A nanobody against a Maricaulaceae toxin

A tryptophan, the bulkiest side chain in the site, projects from a helix of the target, a toxin from Maricaulaceae. The site also takes in a second helix, a short strand and the start of the chain. The binder is a 112-residue nanobody, numbered sequentially and not by an antibody scheme. All structures and outcomes are computed rather than measured, with the effect of each substitution inferred from a modelled interface.

Target: MAEFRLSPAAITDLEGIWHDTCSDWSEQQADAYIGQLFDAFAAMAEFPLAGKAADDIRLGYRRQRCGSHVIFYRPQDFGVEIVRILHGQMLAQLHL

Starting binder: EVQLVESGGGLVQAGGSLRLSCVASGISLNPLVMAWYRQPPGNERDWVATIFRRFTHMADSVKGRFTVSRDNAKNTLYLQMNSLEPEDTATYYCWDQENDIWGQGTLVTVSS

Folding the sequences together gives this model.
Amino acid sequence: MAEFRLSPAAITDLEGIWHDTCSDWSEQQADAYIGQLFDAFAAMAEFPLAGKAADDIRLGYRRQRCGSHVIFYRPQDFGVEIVRILHGQMLAQLHL
Amino acid sequence: EVQLVESGGGLVQAGGSLRLSCVASGISLNPLVMAWYRQPPGNERDWVATIFRRFTHMADSVKGRFTVSRDNAKNTLYLQMNSLEPEDTATYYCWDQENDIWGQGTLVTVSS
């Protein structure tokens, strides 16, 4: 299984998602949703080219939807780097 | 100052178990993204596992044999290694991904 790594910005995104989901719903639901995101990261690491190209935002970037968020990532020699995890409502080229 | 110190390595027979510790100081491990890596003699570092809160992602070579856990009260990350094989011989490192800080490593030697 290939590795995924999170950029500093993606770690902040992930922490915010956990906090917001916990605040809006529950800790149990936050844990379930973060687990879903982790499964998506692992899938991206296994199949780095399966997501959609996002060169219109930044050359070499790819994206894949998970729940209410879009995961932006780039293929790397070790697997993938998770660059950002943005809510669909907040998705704009300026956030990258 | 943030420091990571690994311990618990040693010599063990194939099929045996060890538990490695990574004690952090200067920063709380929760909710950091942490990882375990290993460097076999004469080879590059290989990724072993990643952990965020209770969520883990394990390399296939160790899946089902190794588990990662954390004790927040002791600010310590653990790697429980079961069913050890000679191919698991390596220096094991913990890594704070956010701050790009490595421990000094702890040597695990698995004899056949």

Each round makes substitutions in the baseline, the best binder so far, and is judged against it.

1. With Val33 to Lys in CDR1 and Phe55 to Arg in CDR2, the variant is probably a far weaker binder than the baseline. Val33 originally meets target Ile11, and Phe55 lies across target Asp31, Ile34, Gly35 and Phe38. The variant has no reliable modelled position. Placing charges against these largely nonpolar surfaces is a plausible cause, though neither substitution is isolated.

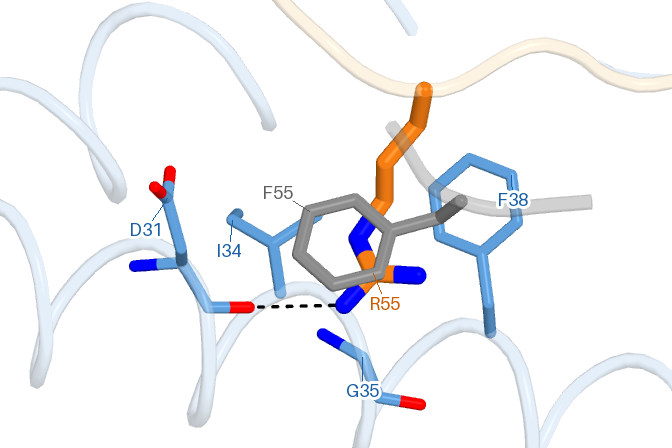
Phe55 to Arg beside target Asp31, Ile34, Gly35 and Phe38, with the old side chain gray, the new one orange and target residues blue. Dashes in these pictures mark polar contacts in a single prediction; some don't hold up in repeat predictions, and the text doesn't count them.

2. With His57 to Asn in CDR2, predicted affinity decreases. The histidine touches target Met1, Phe4 and Ala42 and hydrogen-bonds to the backbone of target Ala2. Asparagine keeps only Phe4, which suggests that polarity alone cannot replace the ring's shape and reach.

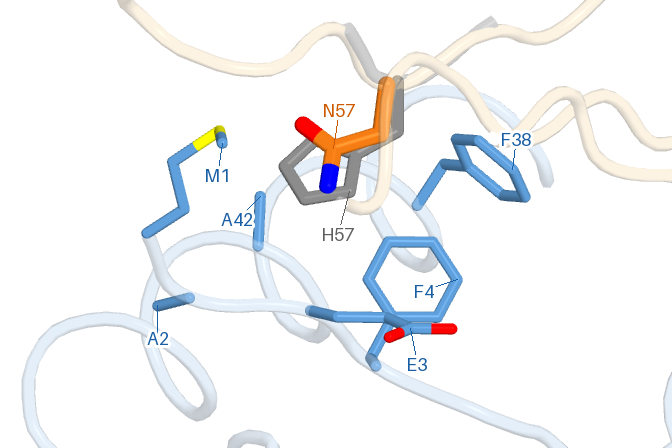
His57 to Asn near target Met1, Ala2, Phe4 and Ala42.

3. With Phe55 to Tyr and His57 to Leu, the binder is predicted to grip the target much less well. Tyrosine gains a hydrogen bond to target Asp39 but leaves Asp31 and Ile34, while leucine retains only target Phe4. Framework Tyr37 also loses its bond to target Arg5. The new bond apparently cannot repay these losses.

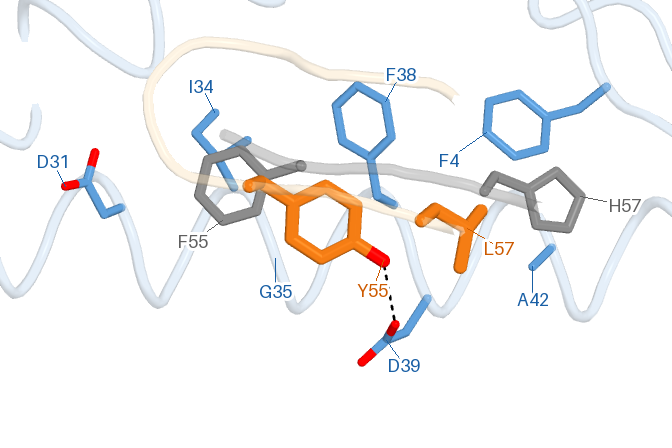
Phe55 to Tyr and His57 to Leu among target Phe4, Ile34, Phe38 and Asp39.

4. For Thr50 to Lys in CDR2 with His57 to Leu, the affinity prediction points down. Threonine only grazes target Phe4, whereas lysine rests against it and forms a salt bridge with target Glu3. Leucine again gives up target Met1, Ala42 and the Ala2 backbone bond, which may outweigh the added charge pair.

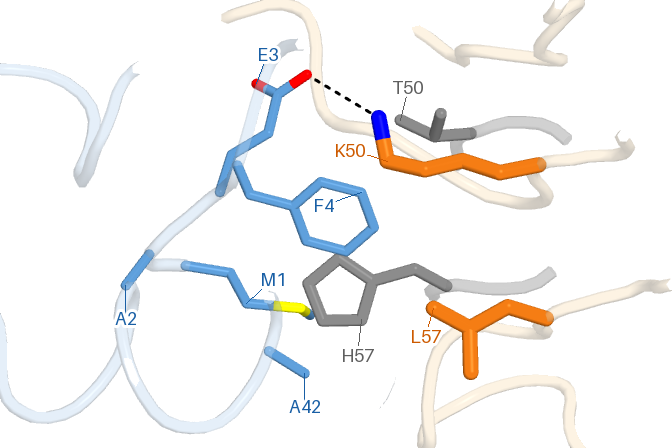
Thr50 to Lys and His57 to Leu near target Ala2, Glu3 and Phe4.

5. With Pro31 to Leu in CDR1 and Thr56 to Leu in CDR2, the modelled interaction keeps about the baseline's strength. Proline rests against target Glu15, which leucine merely brushes, and position 56 stays marginal to target Phe38. The extra hydrocarbon seems to find little to cover, and the baseline stands.

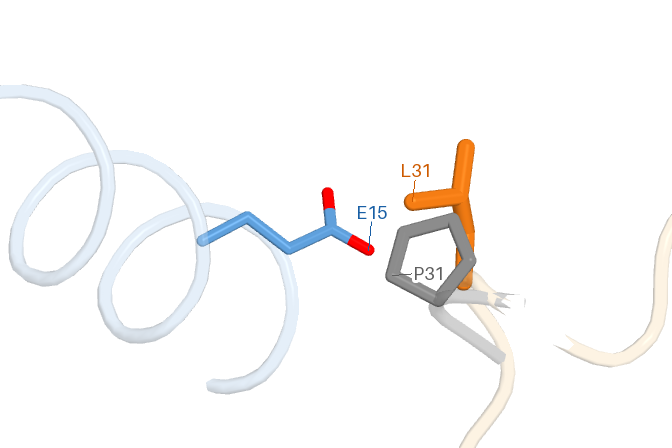
Pro31 to Leu beside target Glu15.

6. Introducing Arg54 to Val and Phe55 to Leu in CDR2 should make binding little different. Valine still touches target Asp31 but cannot form arginine's salt bridge. Leucine covers the same target residues as phenylalanine, so nonpolar coverage may matter more here than aromaticity. The starting design remains the baseline.

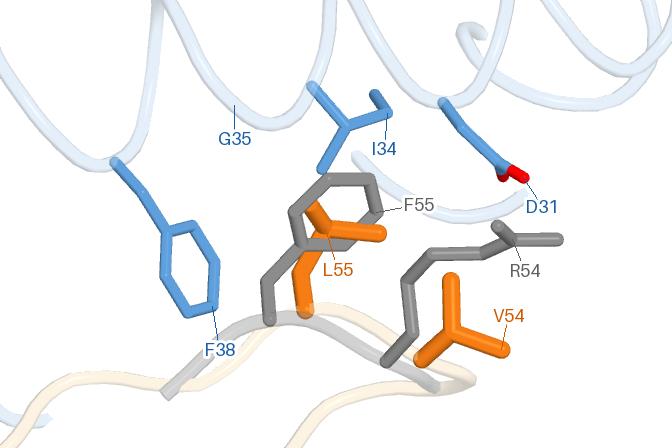
Arg54 to Val and Phe55 to Leu against target Asp31, Ile34, Gly35 and Phe38.

7. The Pro31 to Phe variant is probably a stronger binder than the baseline. Where proline meets only target Glu15, the ring extends to Trp18 and His19, aromatic partners that leucine did not reach. Binder Arg53 also gains salt bridges with target Glu27 and Asp31, although binder Phe52 leaves Glu15. The wider coverage plausibly explains the gain, and Phe31 enters the baseline.

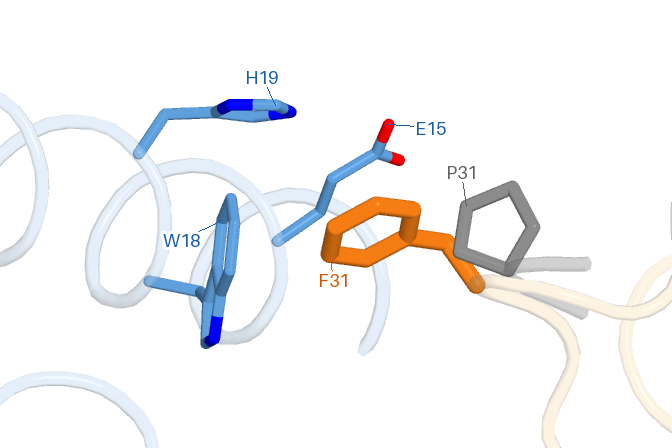
Pro31 to Phe beside target Glu15, Trp18 and His19.

8. With Gln97 to Tyr in CDR3, predicted affinity falls sharply. Glutamine lies against target Arg5 and hydrogen-bonds to the backbone of target Leu6. Tyrosine keeps Arg5 but bonds to target Glu3 instead, and binder Tyr37 and Trp95 lose their hold on Arg5. The larger ring seems to disturb a closely fitted arrangement along the strand.

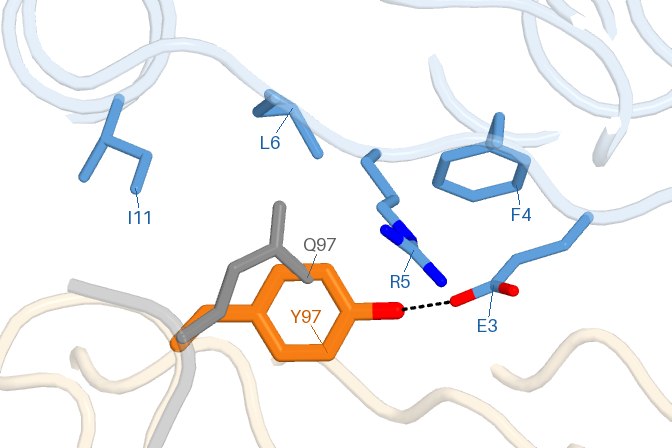
Gln97 to Tyr near target Glu3, Arg5 and Leu6.

9. With His57 to Asn, now alongside Phe31, the binder is expected to grip far less well. As before, target Met1, Ala42 and the Ala2 backbone bond are lost and only Phe4 remains. The contacts do not explain why the penalty is larger this time.

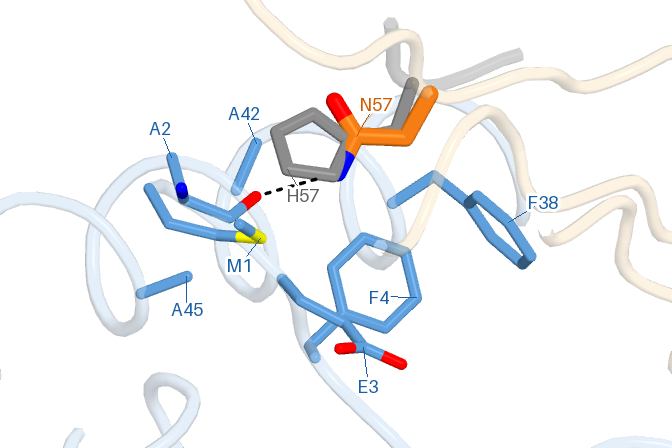
His57 to Asn near target Met1, Ala2, Phe4 and Ala42.

10. For Phe55 to Pro with His57 to Gln, computed affinity is down. Proline no longer reaches target Phe38. Glutamine touches target Phe4, Phe38 and Ala42 and bonds to Asp39, but abandons Met1 and Ala2. Framework Trp47 and Asp60 also lose contacts with that tip of the target, so a loosened chain end may be responsible.

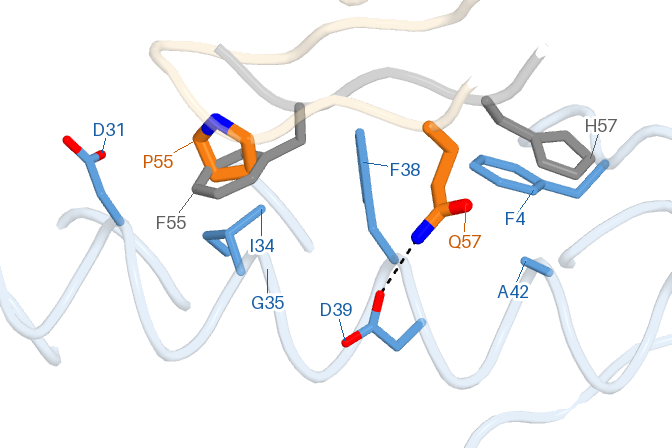
Phe55 to Pro and His57 to Gln among target Phe4, Ile34, Phe38, Asp39 and Ala42.

11. With Arg53 to Asn in CDR2, the modelled interaction loses strength against the baseline. Arginine lies against target Trp18 while forming salt bridges with target Glu27 and Asp31. The short, neutral asparagine only skims Trp18 and Asp31, suggesting that length, charge or both are useful here.

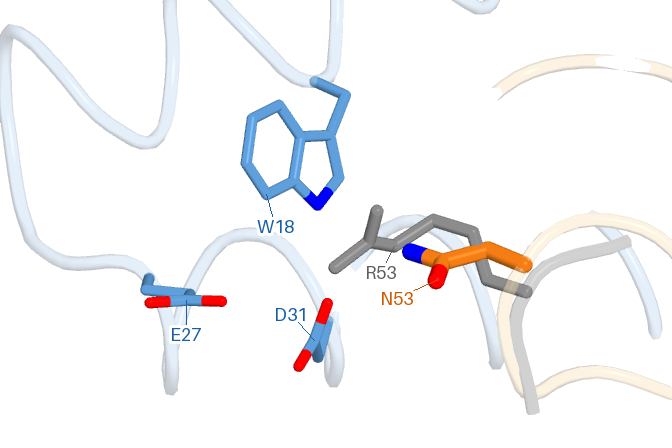
Arg53 to Asn near target Trp18, Glu27 and Asp31.

12. Introducing Arg54 to Phe should make binding much weaker. In this baseline the arginine only grazes target Asp31, and phenylalanine finds no lasting partner. The binder settles differently, with its Phe31, Trp47 and His57 losing target Glu15, Ala2 and Met1 respectively. Since valine was tolerated in round 6, the bulky ring is a likelier cause than the missing charge.

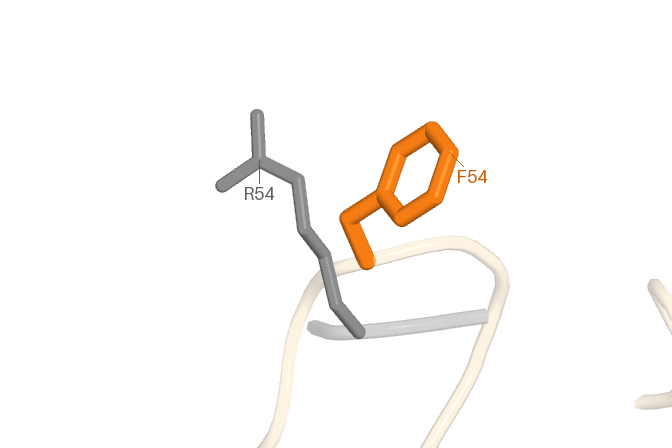
Arg54 to Phe, with the old binder laid onto the new pose and no target residue near enough to draw.

13. With Glu98 to Lys and Asn99 to Ser in CDR3, the variant is probably the stronger binder. Glutamate touches target Ile11 but sits near the like charge of target Glu15. Lysine removes that repulsion, keeps Ile11, adds target Pro8 and hydrogen-bonds to Thr12. Position 99 makes no lasting contact either way, so lysine is the likelier contributor, though it is not tested alone. Both substitutions enter the baseline.

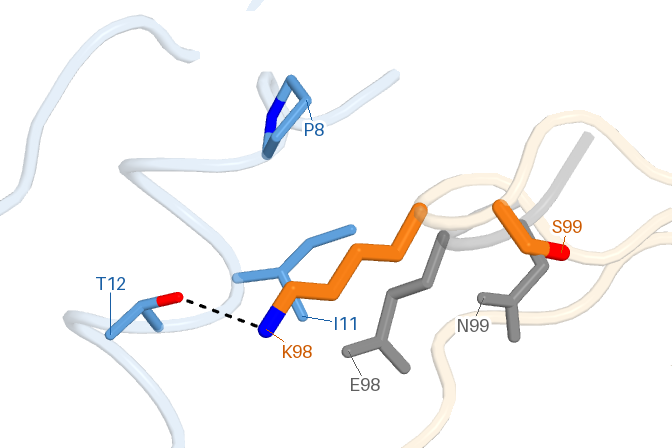
Glu98 to Lys and Asn99 to Ser near target Pro8, Ile11 and Thr12.

14. With Arg53 to Lys and His57 to Ser, predicted affinity decreases. Lysine stays against target Trp18 but loses the salt bridge to Asp31 despite its positive charge. Serine keeps only target Phe4, as asparagine and leucine did. Either loss could account for the result.

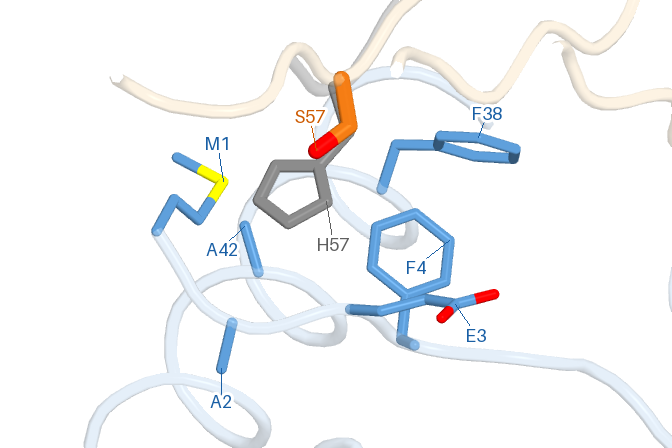
His57 to Ser near target Met1, Ala2, Phe4 and Ala42.

15. With Arg54 to Lys and Gln97 to Phe, the modelled grip is far poorer. Lysine gives up the salt bridge to target Asp31 that Arg54 makes in this baseline. Phenylalanine leaves target Arg5 and the Leu6 backbone for Pro8 and Ile11. The binder moves, and its Tyr37 loses the bonds to target Glu3 and Arg5. As in round 8, a ring at position 97 may unsettle the strand contacts.

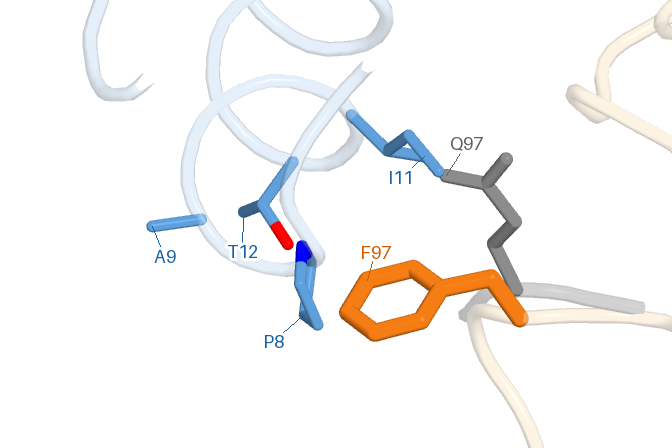
Gln97 to Phe near target Pro8, Ile11 and Thr12, with the old binder laid onto the new pose.

16. For Phe52 to Leu with Phe55 to Val, both in CDR2, the affinity prediction is lower. Leu52 keeps target Leu14 and Phe38 but loses Ile34, while Val55 keeps target Ile34, Gly35 and Phe38 but loses Asp31. Shrinking both side chains probably leaves this nonpolar surface underfilled.

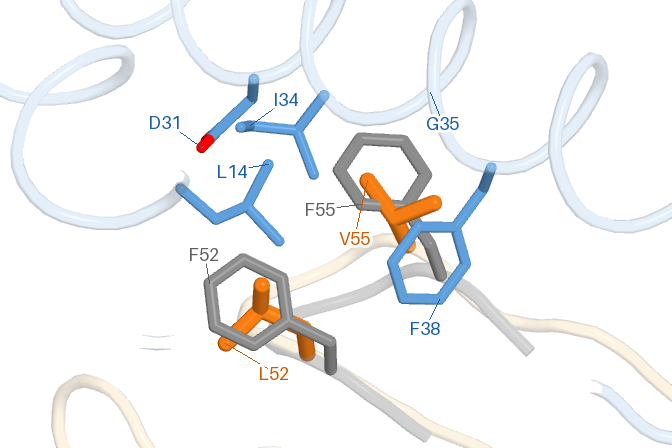
Phe52 to Leu and Phe55 to Val against target Leu14, Asp31, Ile34 and Phe38.

17. With Val33 to Ile and Thr50 to Pro, the modelled interaction loses a great deal of strength. Isoleucine meets target Ile11 as valine does, and proline rests more fully against target Phe4. Elsewhere, binder Phe31, Tyr37 and Arg53 lose their links to target Trp18, Arg5 and Asp31 respectively. The local contacts do not explain this, although proline may distort the backbone at the base of CDR2.

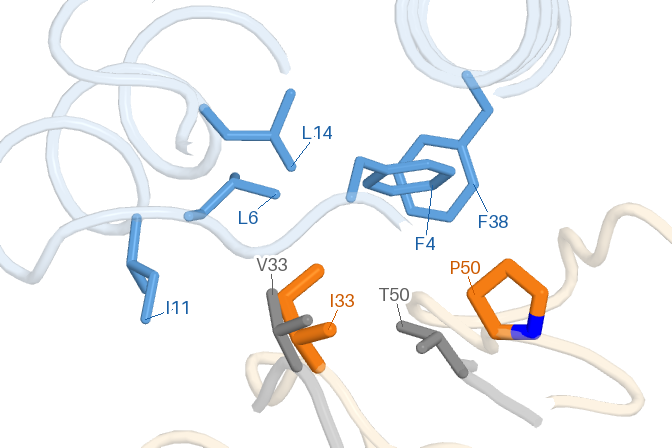
Val33 to Ile and Thr50 to Pro near target Phe4, Ile11 and Phe38.

18. Introducing Phe31 to Trp and Arg54 to Gln should leave binding about the same. Tryptophan keeps target Glu15 and Trp18 but misses His19, and binder Arg53 comes away from Trp18. Glutamine only brushes target Asp31, again suggesting that the salt bridge from position 54 is dispensable. Neither substitution is carried forward.

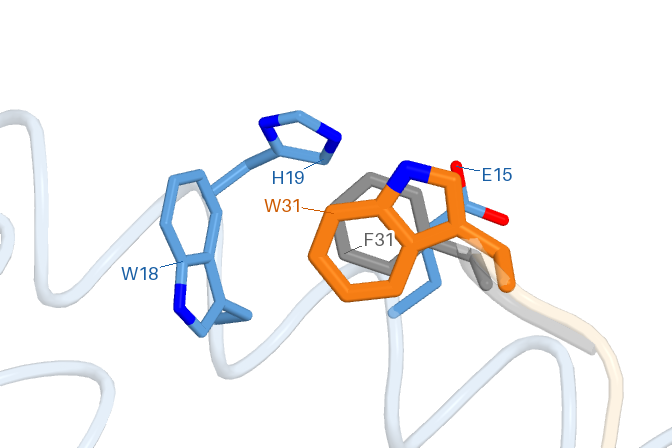
Phe31 to Trp beside target Glu15, Trp18 and His19.

The best design is that of round 13, carrying Pro31 to Phe, Glu98 to Lys and Asn99 to Ser. It is predicted to bind far better than the starting design, and its interface is modelled with confidence.

Final binder: EVQLVESGGGLVQAGGSLRLSCVASGISLNFLVMAWYRQPPGNERDWVATIFRRFTHMADSVKGRFTVSRDNAKNTLYLQMNSLEPEDTATYYCWDQKSDIWGQGTLVTVSS

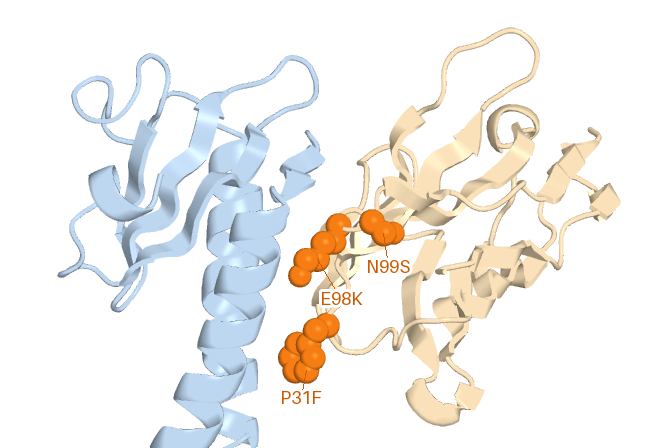
The final complex, with the target pale blue, the binder pale orange and side chains that differ from the start as orange spheres.

Along the target's helices, the predictions favor an aromatic ring at binder position 31 that reaches target Trp18, and arginine at 53 spanning target Trp18 and Asp31. They favor substantial nonpolar side chains at 52 and 55 over target Leu14, Ile34 and Phe38, with phenylalanine at both, although leucine appears acceptable at 55. Valine at 33 covers target Ile11, and lysine seems preferable to glutamate at 98, near target Glu15.

At the target's chain end and strand, the predictions favor His57 and Gln97, each bonded to the target backbone and supported by binder Tyr37, Trp47, Asp60 and Trp95. Every variant that replaces either residue is predicted to bind more weakly, even when it forms new polar contacts.

Position 54 appears to tolerate valine or glutamine. The predictions argue against phenylalanine there, a ring at 97, asparagine at 53, and shrinking 52 and 55 together. Charges at 33 and 55 and proline at 50 also look unfavorable, though these are seen only in combined substitutions.